# Side-chain replacements in an antibody Fv against a ChsH2 zinc ribbon protein

The target is a ChsH2 rubredoxin-like zinc ribbon domain-containing protein from an Actinomycetes bacterium.

Target sequence: MSGLSVWRCESCGRRIFPRRELCPYCGGRTFAAERADRGIATQVTSHRGVGLACVRVGDDVTLLTRADPAVAMGSEVTLRVDGGAPVAEIP

Starting Fv, with heavy (HC) and light (LC) chains each numbered sequentially: VH: QVQLQQPGAEVVKPGASVRLSCKASGYTFTKHAMNWVKQRPGQGLEWIGNILPKDGKTNHNEKFKSKATLTADTSSSTAYMQLSSLTSDDSAVYYCARLTFPEPDGNYWGQGTTLTVSS VL: DVQMTQSPASLSVSVGETVTITCRASENIYFDLAWYQQKQGKSPQLLVYAAAFLAAGVPSRFSGSGSGTQYSLKINSLQSEDFGSYYCQHIYSLPLTFGSGTKLEIK

Here is the predicted structure of the unmutated complex.
């Protein structure tokens, strides 16, 4: 699987994953799908051996992902879905 | 840089209405929902609702839907909350806040307005 | 609506101790959880966002963890400036809700 869809709220422009009925930021009900397949890991941490990353996609989208161990702050990453959750990995 | 300015205190009589203000600066006011939060003395935080200034649409905690009316003036970058039919239960600190995650730069709070409803 | 159950309601502890505060959400909130510190008379300040990432300027003795419905804030080697109130809050869905708070007092 390659990439994932982020859902941009058409009212406030905030992006979410996974899709929900209402935008948690503004309550908007309509979303545009945007393909996200690459990004920059802007922060990385781990919890009980599981890597987590904040991944910036484009100028203003940030996704919370699981992260492969090789992902570090500043890494360019590719995105995929694994078991319904976003994952960042080194290309 | 992001600032949310609120008056420090308001004193009002029971049964009256009051309009609390929150003047925003340092960001594009229309692009971010403004949230309102209540805190009674010694108590926790309760989300009242929010407004998206771009289109004026509001969302409320059902508890506050008849109590609070939220508006925004985009020309002055100011959000407003009107509280009606005031009782002593409305005596609290009221915050405006920008509650955007996951970014650390997206979370900003006003200093709060202390509302006293005096008998 | 997502309900947040925070515990304990209060703690009386000494400087140098380690503290753990927990929040349970009524459903999976997918790491959309923040922790705030509030000093008496001040507005809340963000400590942790996305369950696990420290906000800018927050000392490394603070850490957040958790997933699904169970989340924790840990303060290692408590300092005198850490006394105050702590709240969790989700931004997964509307309405937003806060935990009931934990008051951290000096013993």
């Amino acid at each position: 699987m390659s990439g994932l869809s982020v859902w941009r709220c058409e009212s406030c422009g905030r992006r979410i994953f996974p899709r929900r009925e209402l935008c948690p930021y503004c309550g908007g009900r309509t979303f545009a799908a945007e393909r996200a397949d690459r990004g920059i890991a802007t922060q990385v941490t781990s919890h009980r051996g599981v890597g987590l990353a904040c991944v910036r996609v484009g100028d203003d989208v940030t996704l919370l992902t699981r992260a492969d161990p090789a992902v570090a702050m500043g890494s360019e990453v590719t995105l995929r879905v694994d078991g319904g959750a976003p994952v960042a990995e080194i290309p | 840089q992001v600032q949310l300015q609120q008056p420090g205190a308001e004193v009002v009589k029971p049964g009256a209405s009051v309009r609390l203000s929150c003047k925003a600066s340092g960001y594009t006011f229309t692009k971010h929902a403004m949230n309102w939060v209540k805190q009674r003395p010694g108590q926790g935080l309760e989300w009242i609702g929010n407004i998206l200034p771009k289109d004026g649409k509001t969302n409320h905690n059902e508890k506050f839907k008849s109590k609070a009316t939220l508006t925004a003036d985009t020309s002055s970058s100011t959000a407003y909350m009107q509280l009606s039919s005031l009782t002593s239960d409305d005596s609290a600190v009221y915050y405006c806040a920008r509650l955007t995650f996951p970014e650390p730069d997206g979370n900003y709070w006003g200093q709060g307005t202390t509302l006293t409803v005096s008998s | 609506d997502v309900q947040m159950t925070q515990s304990p309601a209060s703690l009386s502890v000494s400087v140098g101790e380690t503290v753990t505060i927990t929040c349970r959400a009524s459903e999976n909130i997918y790491f959309d959880l923040a922790w705030y510190q509030q000093k008496q008379g001040k507005s809340p300040q963000l400590l942790v966002y996305a369950a696990a990432f420290l906000a800018a300027g927050v000392p490394s003795r603070f850490s957040g963890s958790g997933s699904g419905t169970q989340y924790s804030l840990k303060i290692n080697s408590l300092q005198s400036e850490d006394f105050g109130s702590y709240y969790c809050q989700h931004i997964y869905s509307l309405p937003l809700t806060f935990g009931s708070g934990t008051k951290l007092e000096i013993k």

Nothing here was made or measured; all structures and binding effects are computed predictions.

## 1. HC K57I

Think of HC K57I as a neutral replacement for predicted binding. The lysine, in CDR-H2, has no consistent contact with the target, and isoleucine only grazes target S11 and C26, so little appears to be lost or gained. The starting design remains the current lead.

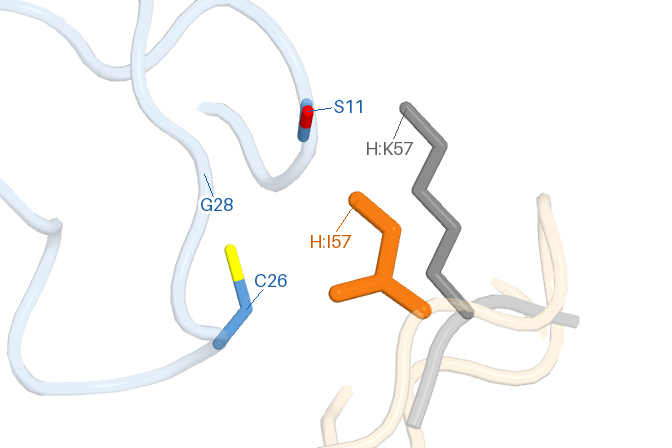
HC K57I near target S11, C26 and G28, with the old side chain gray, the new one orange and target residues blue. These views use one predicted model apiece and draw its polar contacts as dashes; the description keeps to bonds found in a majority of the models.

## 2. LC F53W

With LC F53W present, the binder's hold on the target is predicted to loosen sharply. The CDR-L2 phenylalanine lies against a strand surface formed by target Q43, V44, T45, L52, A53, C54 and L64. With tryptophan, no reliable complex emerges, suggesting that this snug site cannot take the larger ring system. The lead keeps phenylalanine.

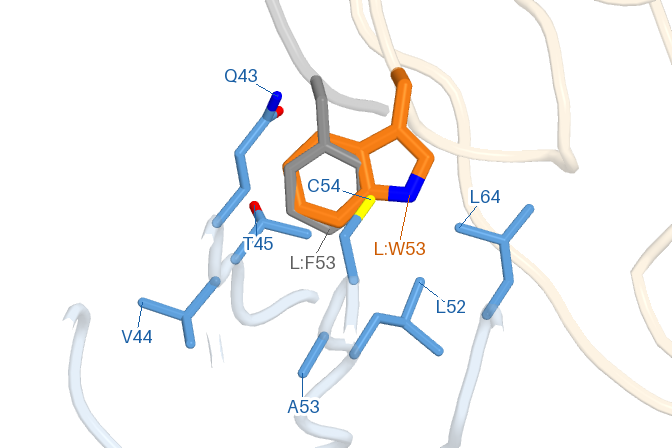
LC F53W with target Q43 to T45, L52 to C54, and L64.

## 3. HC K54Q, HC E103D, LC Y49F and LC I91W

For the mutant combining HC K54Q and E103D with LC Y49F and I91W, the modelled interface binds far worse. In the current lead, HC K54 hydrogen-bonds to the target S11 backbone and LC Y49 to target Q43. LC I91 rests on target Y25, while HC E103 skims target R14 and T62.

The mutant cannot be placed with confidence. Losing the tyrosine hydroxyl or crowding target Y25 could be responsible, but neither is isolated. The set is dropped.

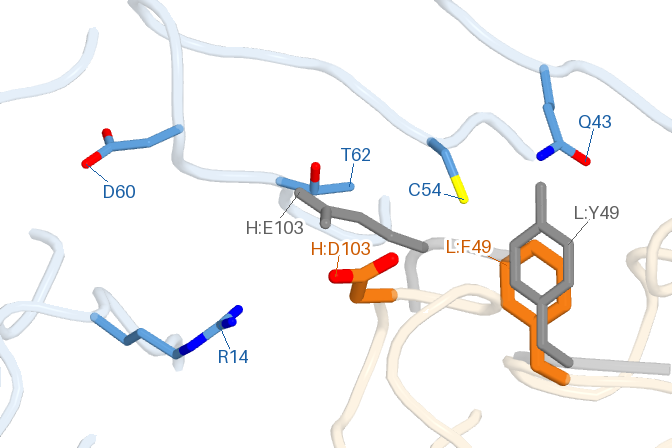
LC Y49F and HC E103D with target R14, Q43, C54, D60 and T62.

## 4. HC L99G, HC P102V, LC A52S and LC L96R

In silico, the mutant with HC L99G and P102V plus LC A52S and L96R falls far below the current lead in affinity. HC P102 in CDR-H3 originally sits against target T62. The others make only glancing contacts: HC L99 with target Y25, LC A52 with target T45 and L52, and LC L96 with target P24.

No dependable binding mode remains. A more flexible CDR-H3 or a charge beside target P24 might explain this, and none of the replacements is kept.

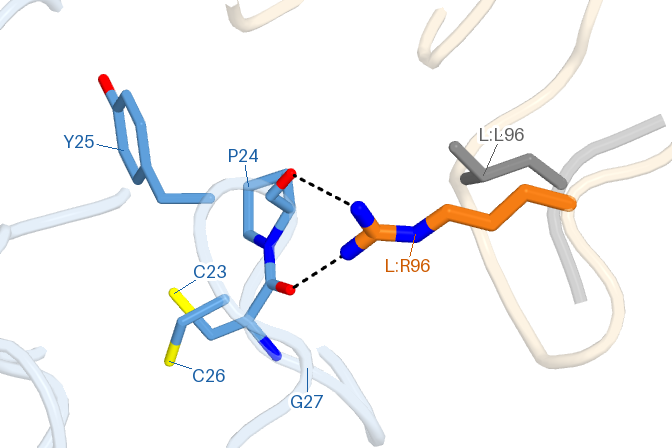
LC L96R beside target C23, P24, Y25, C26 and G27.

## 5. LC F31W

For the binder in complex with the target, LC F31W is predicted to enhance affinity. The CDR-L1 phenylalanine contacts target L52 and L64. Tryptophan keeps both and extends to target T65 and R66, so the gain probably comes from covering more of the strand surface. Unlike LC position 53, this site seems to have room for an indole. The mutant becomes the current lead.

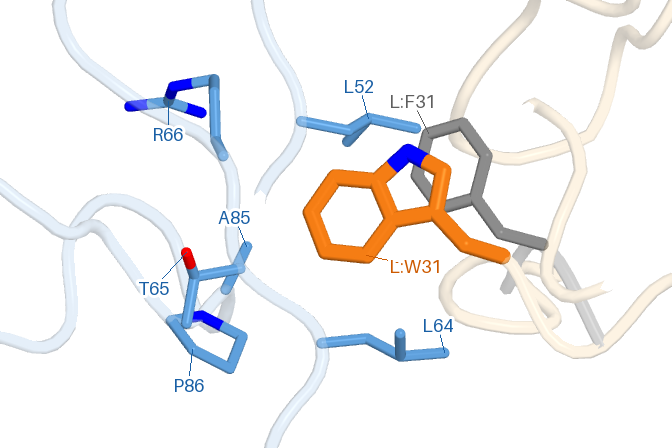
LC F31W with target L52, L64, T65, R66, A85 and P86.

## 6. HC N50I, HC D55N, HC K57I and LC Y30L

Think of HC N50I, D55N and K57I together with LC Y30L as a predicted upgrade to binding. In CDR-H2, HC I50 trades a hydrogen bond to the target Y25 backbone for packing against target Y25 and C26. HC K57, which in the current lead hydrogen-bonds to the target G27 backbone, gives way to an isoleucine resting on that glycine. HC position 55 stays in faint contact with target S11. LC L30 meets target F17 and A85, whereas tyrosine lay on target P18.

Elsewhere, LC Y92 picks up target P18 and LC L94 reaches target L22. The hydrogen bond from HC N59 to the target C26 backbone disappears, as does the salt bridge between LC D32 and target R20. Nonpolar packing seems to outweigh these losses, though no single replacement can be credited. The whole set joins LC W31 in the new lead.

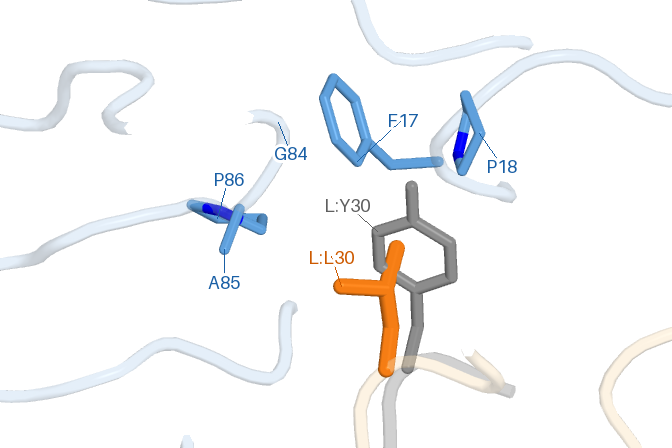
LC Y30L with target F17, P18, G84, A85 and P86.

## 7. HC K54Q, HC F101Y, LC I91V and LC Y92E

With HC K54Q and F101Y alongside LC I91V and Y92E, the binder's hold is expected to loosen greatly. In the current lead, LC Y92 of CDR-L3 lies against target P18 and R20 and hydrogen-bonds to R20 through its backbone. HC K54 and the HC F101 backbone bond to target S11 and Y25 respectively, while LC I91 brushes target P24 and Y25.

The mutant's placement is too uncertain to interpret. Glutamate might pair with arginine, but it gives up the ring's packing surface, one possible cause among several. The lead stands.

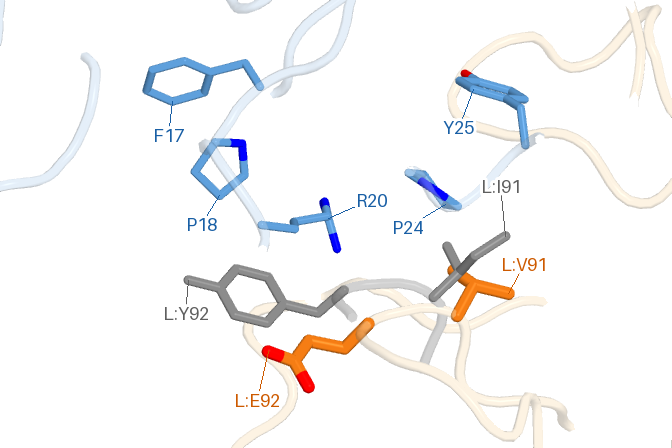
LC Y92E and I91V with target F17, P18, R20, P24 and Y25.

## 8. HC P102I

For the HC P102I mutant, the predicted interface binds far worse and has no trustworthy geometry. The proline only skims target Y25 and T62 in the current lead, so its contacts do not explain the drop. Its ring may instead hold CDR-H3 in shape, which would also fit mutant 4, where valine took its place. Proline stays.

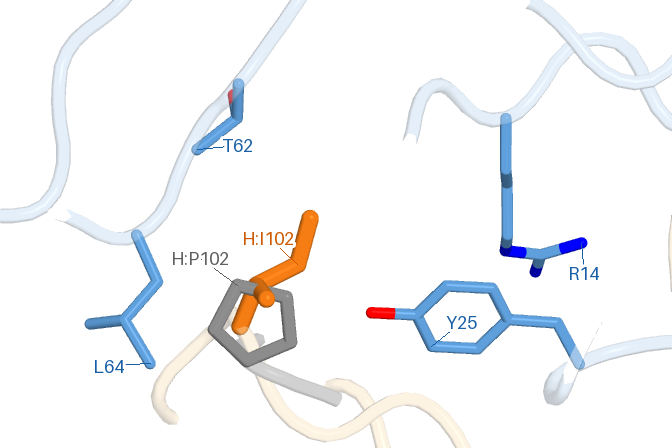
HC P102I with target R14, Y25, T62 and L64.

## 9. LC Y92F

In silico, the affinity of LC Y92F is on par with the current lead. Phenylalanine preserves both the packing against target P18 and R20 and the backbone hydrogen bond to R20, so the hydroxyl appears dispensable. Meanwhile, HC T100 loses its packing with target R14, and the HC F101 backbone gains a hydrogen bond to that arginine. The replacement is not carried forward.

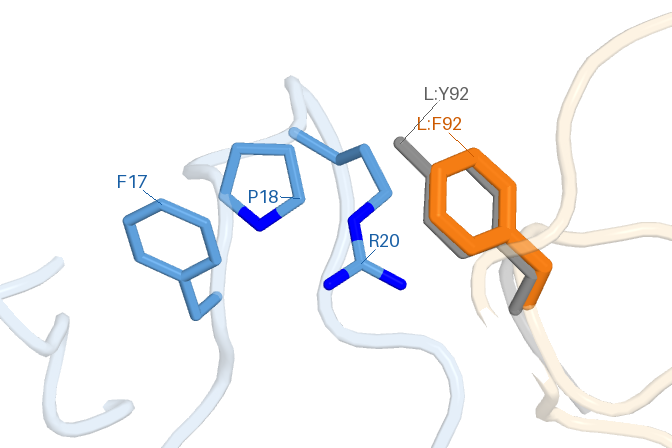
LC Y92F with target F17, P18 and R20.

## 10. HC I50S, HC N59D, LC Y49F and LC Y92W

In the modelled complex, combining HC I50S and N59D with LC Y49F and Y92W strongly reduces affinity. Serine gives up the isoleucine's packing with target Y25 and C26, and LC F49 cannot hydrogen-bond to target Q43. LC W92 keeps the tyrosine's contacts. HC I57, T100 and F101 also lose interactions with target G27, R14 and Y25 respectively.

HC position 59, formerly just grazing target L22, now forms a salt bridge with target R29, and LC D32 regains its bridge to target R20. These charge pairs apparently cannot offset the losses, and the set is discarded.

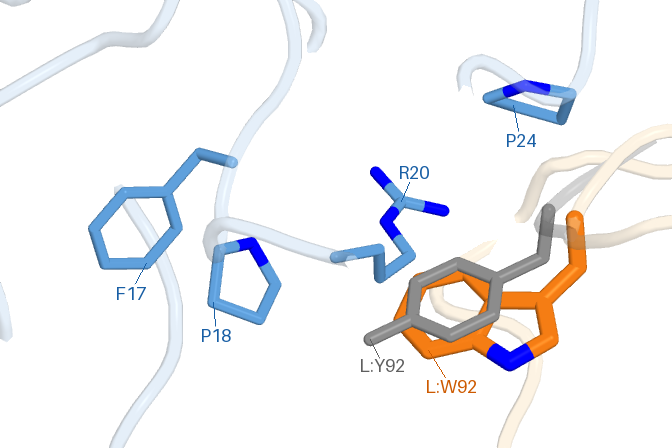
LC Y92W with target F17, P18, R20 and P24.

## 11. HC T100G, HC F101G, LC L30F and LC F53I

Think of HC T100G and F101G with LC L30F and F53I as a large predicted downgrade to binding. The CDR-H3 glycines only brush target R14 and Y25, replacing the threonine's packing there and the backbone hydrogen bond to Y25. LC position 30 shifts from target F17 and A85 to P18. LC I53 loses the whole strand patch that phenylalanine covered, and LC W31 leaves target T65.

The salt bridge from LC D32 to target R20 returns, but several parts of the interface erode together, so the cause cannot be pinned down. The current lead is retained.

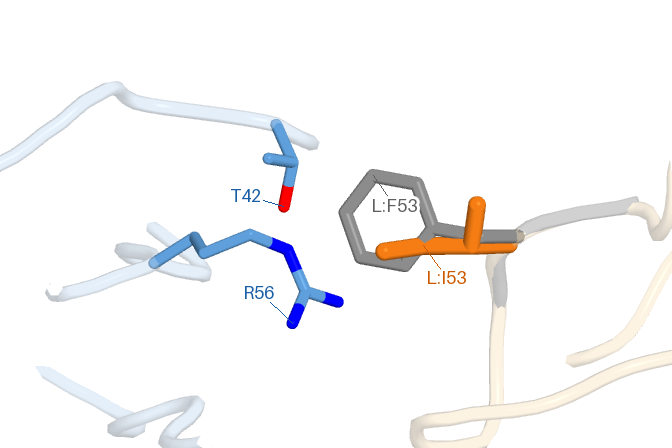
LC F53I near target T42 and R56, with the old binder laid onto the new pose.

## 12. HC F101H

With HC F101H present, the binder's grip is predicted to hold. Phenylalanine engages target Y25 through a backbone hydrogen bond, while histidine packs against that residue instead. The exchange appears roughly even, and the lead keeps phenylalanine.

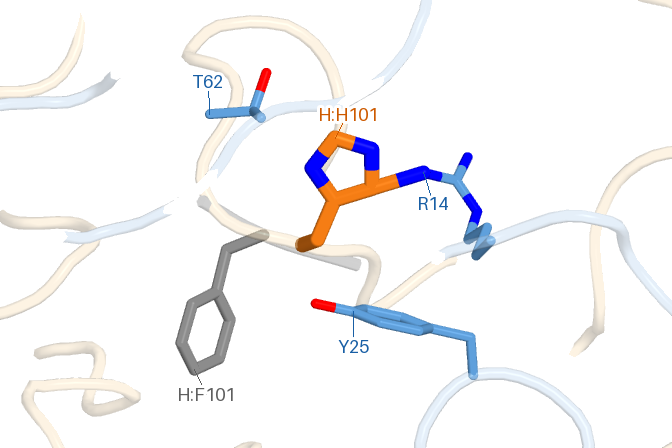
HC F101H with target R14, Y25 and T62.

## 13. HC I57L, HC F101Y, LC L30P and LC L94F

For the mutant carrying HC I57L and F101Y with LC L30P and L94F, the computed interface binds far worse. The original residues all engage target loops: HC I57 at G27, HC F101 at Y25, LC L30 at F17 and A85, and LC L94 at L22 and P24.

No credible arrangement emerges for the mutant. Proline could distort CDR-L1, or the bulkier side chains could crowd the target. HC F101Y also appears in mutant 7 but is never tried alone. The lead is unchanged.

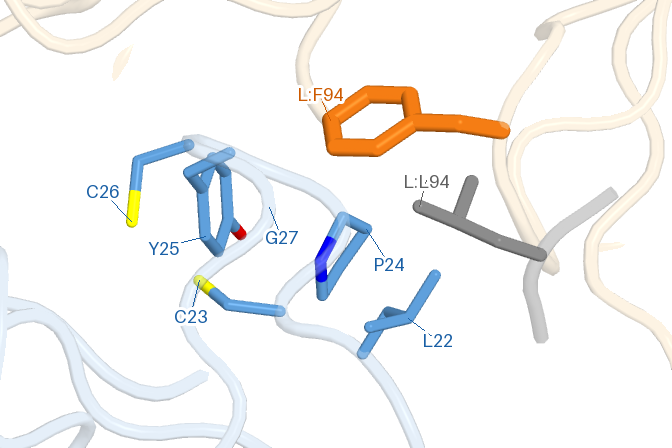
LC L94F beside the target loop from L22 to G27.

## 14. HC L52F

In silico, HC L52F lowers affinity steeply relative to the current lead. The CDR-H2 leucine nestles against target S11, C12 and C26, whereas phenylalanine lies along target P24, Y25, C26 and G27. HC A33 and I50 lose target C26, and HC T100 loses target R14.

The ring seems too large for the leucine's niche and probably displaces the binder. A new hydrogen bond from HC N55 to the target C26 backbone and the restored salt bridge from LC D32 to target R20 do not compensate. Leucine stays.

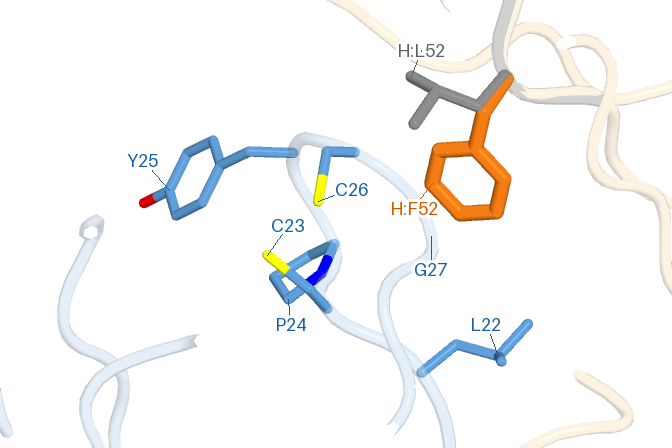
HC L52F beside target L22 to G27, with the old binder laid onto the new pose.

## 15. LC A55G

For the bound Fv, LC A55G is predicted to be affinity-neutral. Neither residue makes lasting contact with the target from this CDR-L2 position. HC T100 loses its packing with target Y25 at no evident cost. The current lead keeps alanine.

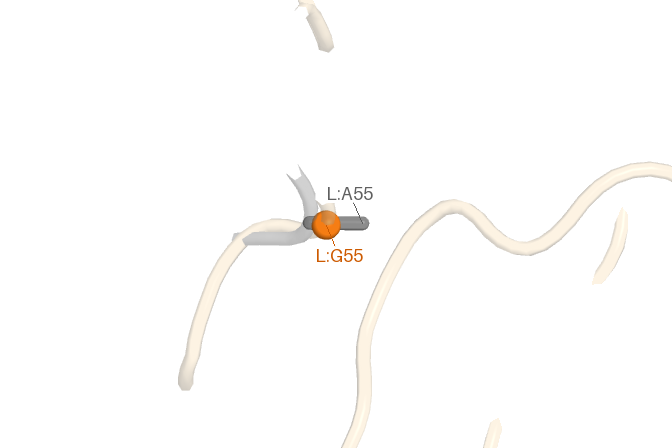
LC A55G, with no target residue close enough to be drawn.

## 16. HC I50N, HC I57K, LC W31F and LC I91A

Think of HC I50N and I57K with LC W31F and I91A as a steep downgrade to predicted binding, with no convincing complex. The reversions remove the isoleucines lying on target Y25, C26 and G27, and the indole spanning target L52, L64, T65, R66 and A85. Alanine also shortens LC I91, which lightly touches target P24 and Y25.

The outcome agrees with the earlier gains from packing, although LC I91A may contribute too. The set is not adopted.

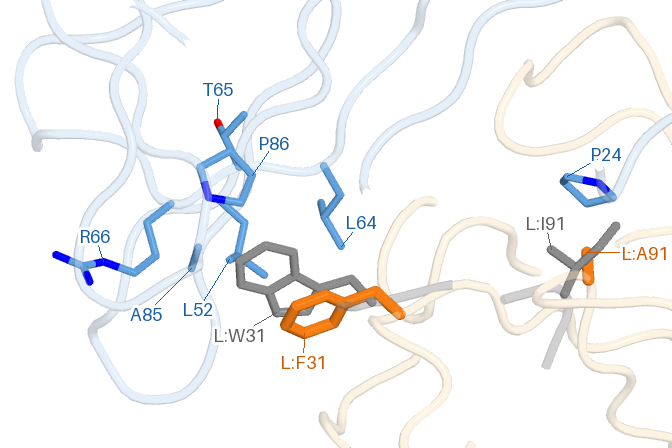
LC W31F and I91A with target P24, L52, L64 to R66, A85 and P86.

## 17. LC A52E

With LC A52E in place, the binder's hold is expected to stay about the same. Alanine in CDR-L2 just reaches target T45 and L52, while glutamate hydrogen-bonds to T45 and rests against target T45, H47 and L52. The cost of stripping water from a carboxylate may cancel the added contacts. The current lead keeps alanine.

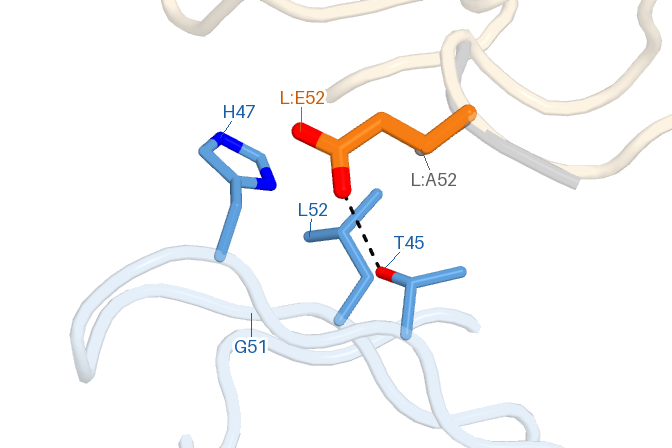
LC A52E with target T45, H47, G51 and L52.

## 18. HC I57N

For the HC I57N mutant, the modelled interface binds about as well as in the current lead. Asparagine gives up the contact with target G27 and only grazes target S11, while HC T100 loses target R14. Together with mutant 1, this suggests that isoleucine contributes little here by itself. The lead is unchanged.

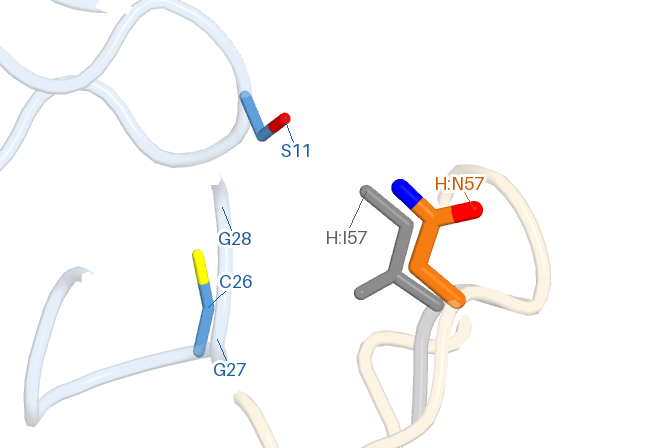
HC I57N with target S11, C26, G27 and G28.

## What the predictions favor

The best design is mutant 6, carrying HC N50I, D55N and K57I with LC Y30L and F31W. It has a confidently modelled interface and is predicted to bind far better than the starting Fv.

Final sequences: VH: QVQLQQPGAEVVKPGASVRLSCKASGYTFTKHAMNWVKQRPGQGLEWIGIILPKNGITNHNEKFKSKATLTADTSSSTAYMQLSSLTSDDSAVYYCARLTFPEPDGNYWGQGTTLTVSS VL: DVQMTQSPASLSVSVGETVTITCRASENILWDLAWYQQKQGKSPQLLVYAAAFLAAGVPSRFSGSGSGTQYSLKINSLQSEDFGSYYCQHIYSLPLTFGSGTKLEIK

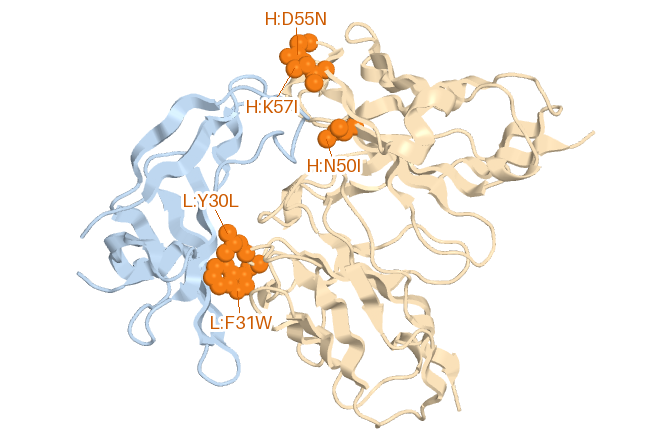
The final complex, with the target pale blue, the binder pale orange and side chains that differ from the start as orange spheres.

On the target's strands, the predictions favor aromatic side chains of the proper size: tryptophan at LC 31 over target L52 and L64 to R66, and phenylalanine at LC 53 over target Q43 to T45 and L52 to C54. LC Y49 adds a hydrogen bond to target Q43, though its value is never isolated.

On the target's loops, they favor aliphatic packing, with HC I50 against target Y25 and C26, HC L52 against S11, C12 and C26, LC L30 against F17 and A85, and LC L94 against L22 and P24. Only HC L52 among these is probed alone. Tyrosine or phenylalanine suits LC 92 beside target P18 and R20. HC K54 bonds to the target S11 backbone, and HC T100 and F101 engage target Y25, with histidine tolerated at HC 101. HC 57, LC 52 and LC 55 accept the single replacements tried.

The predictions argue against enlarging LC F53 or HC L52, replacing HC P102, or trading close packing for salt bridges to target R20 or R29.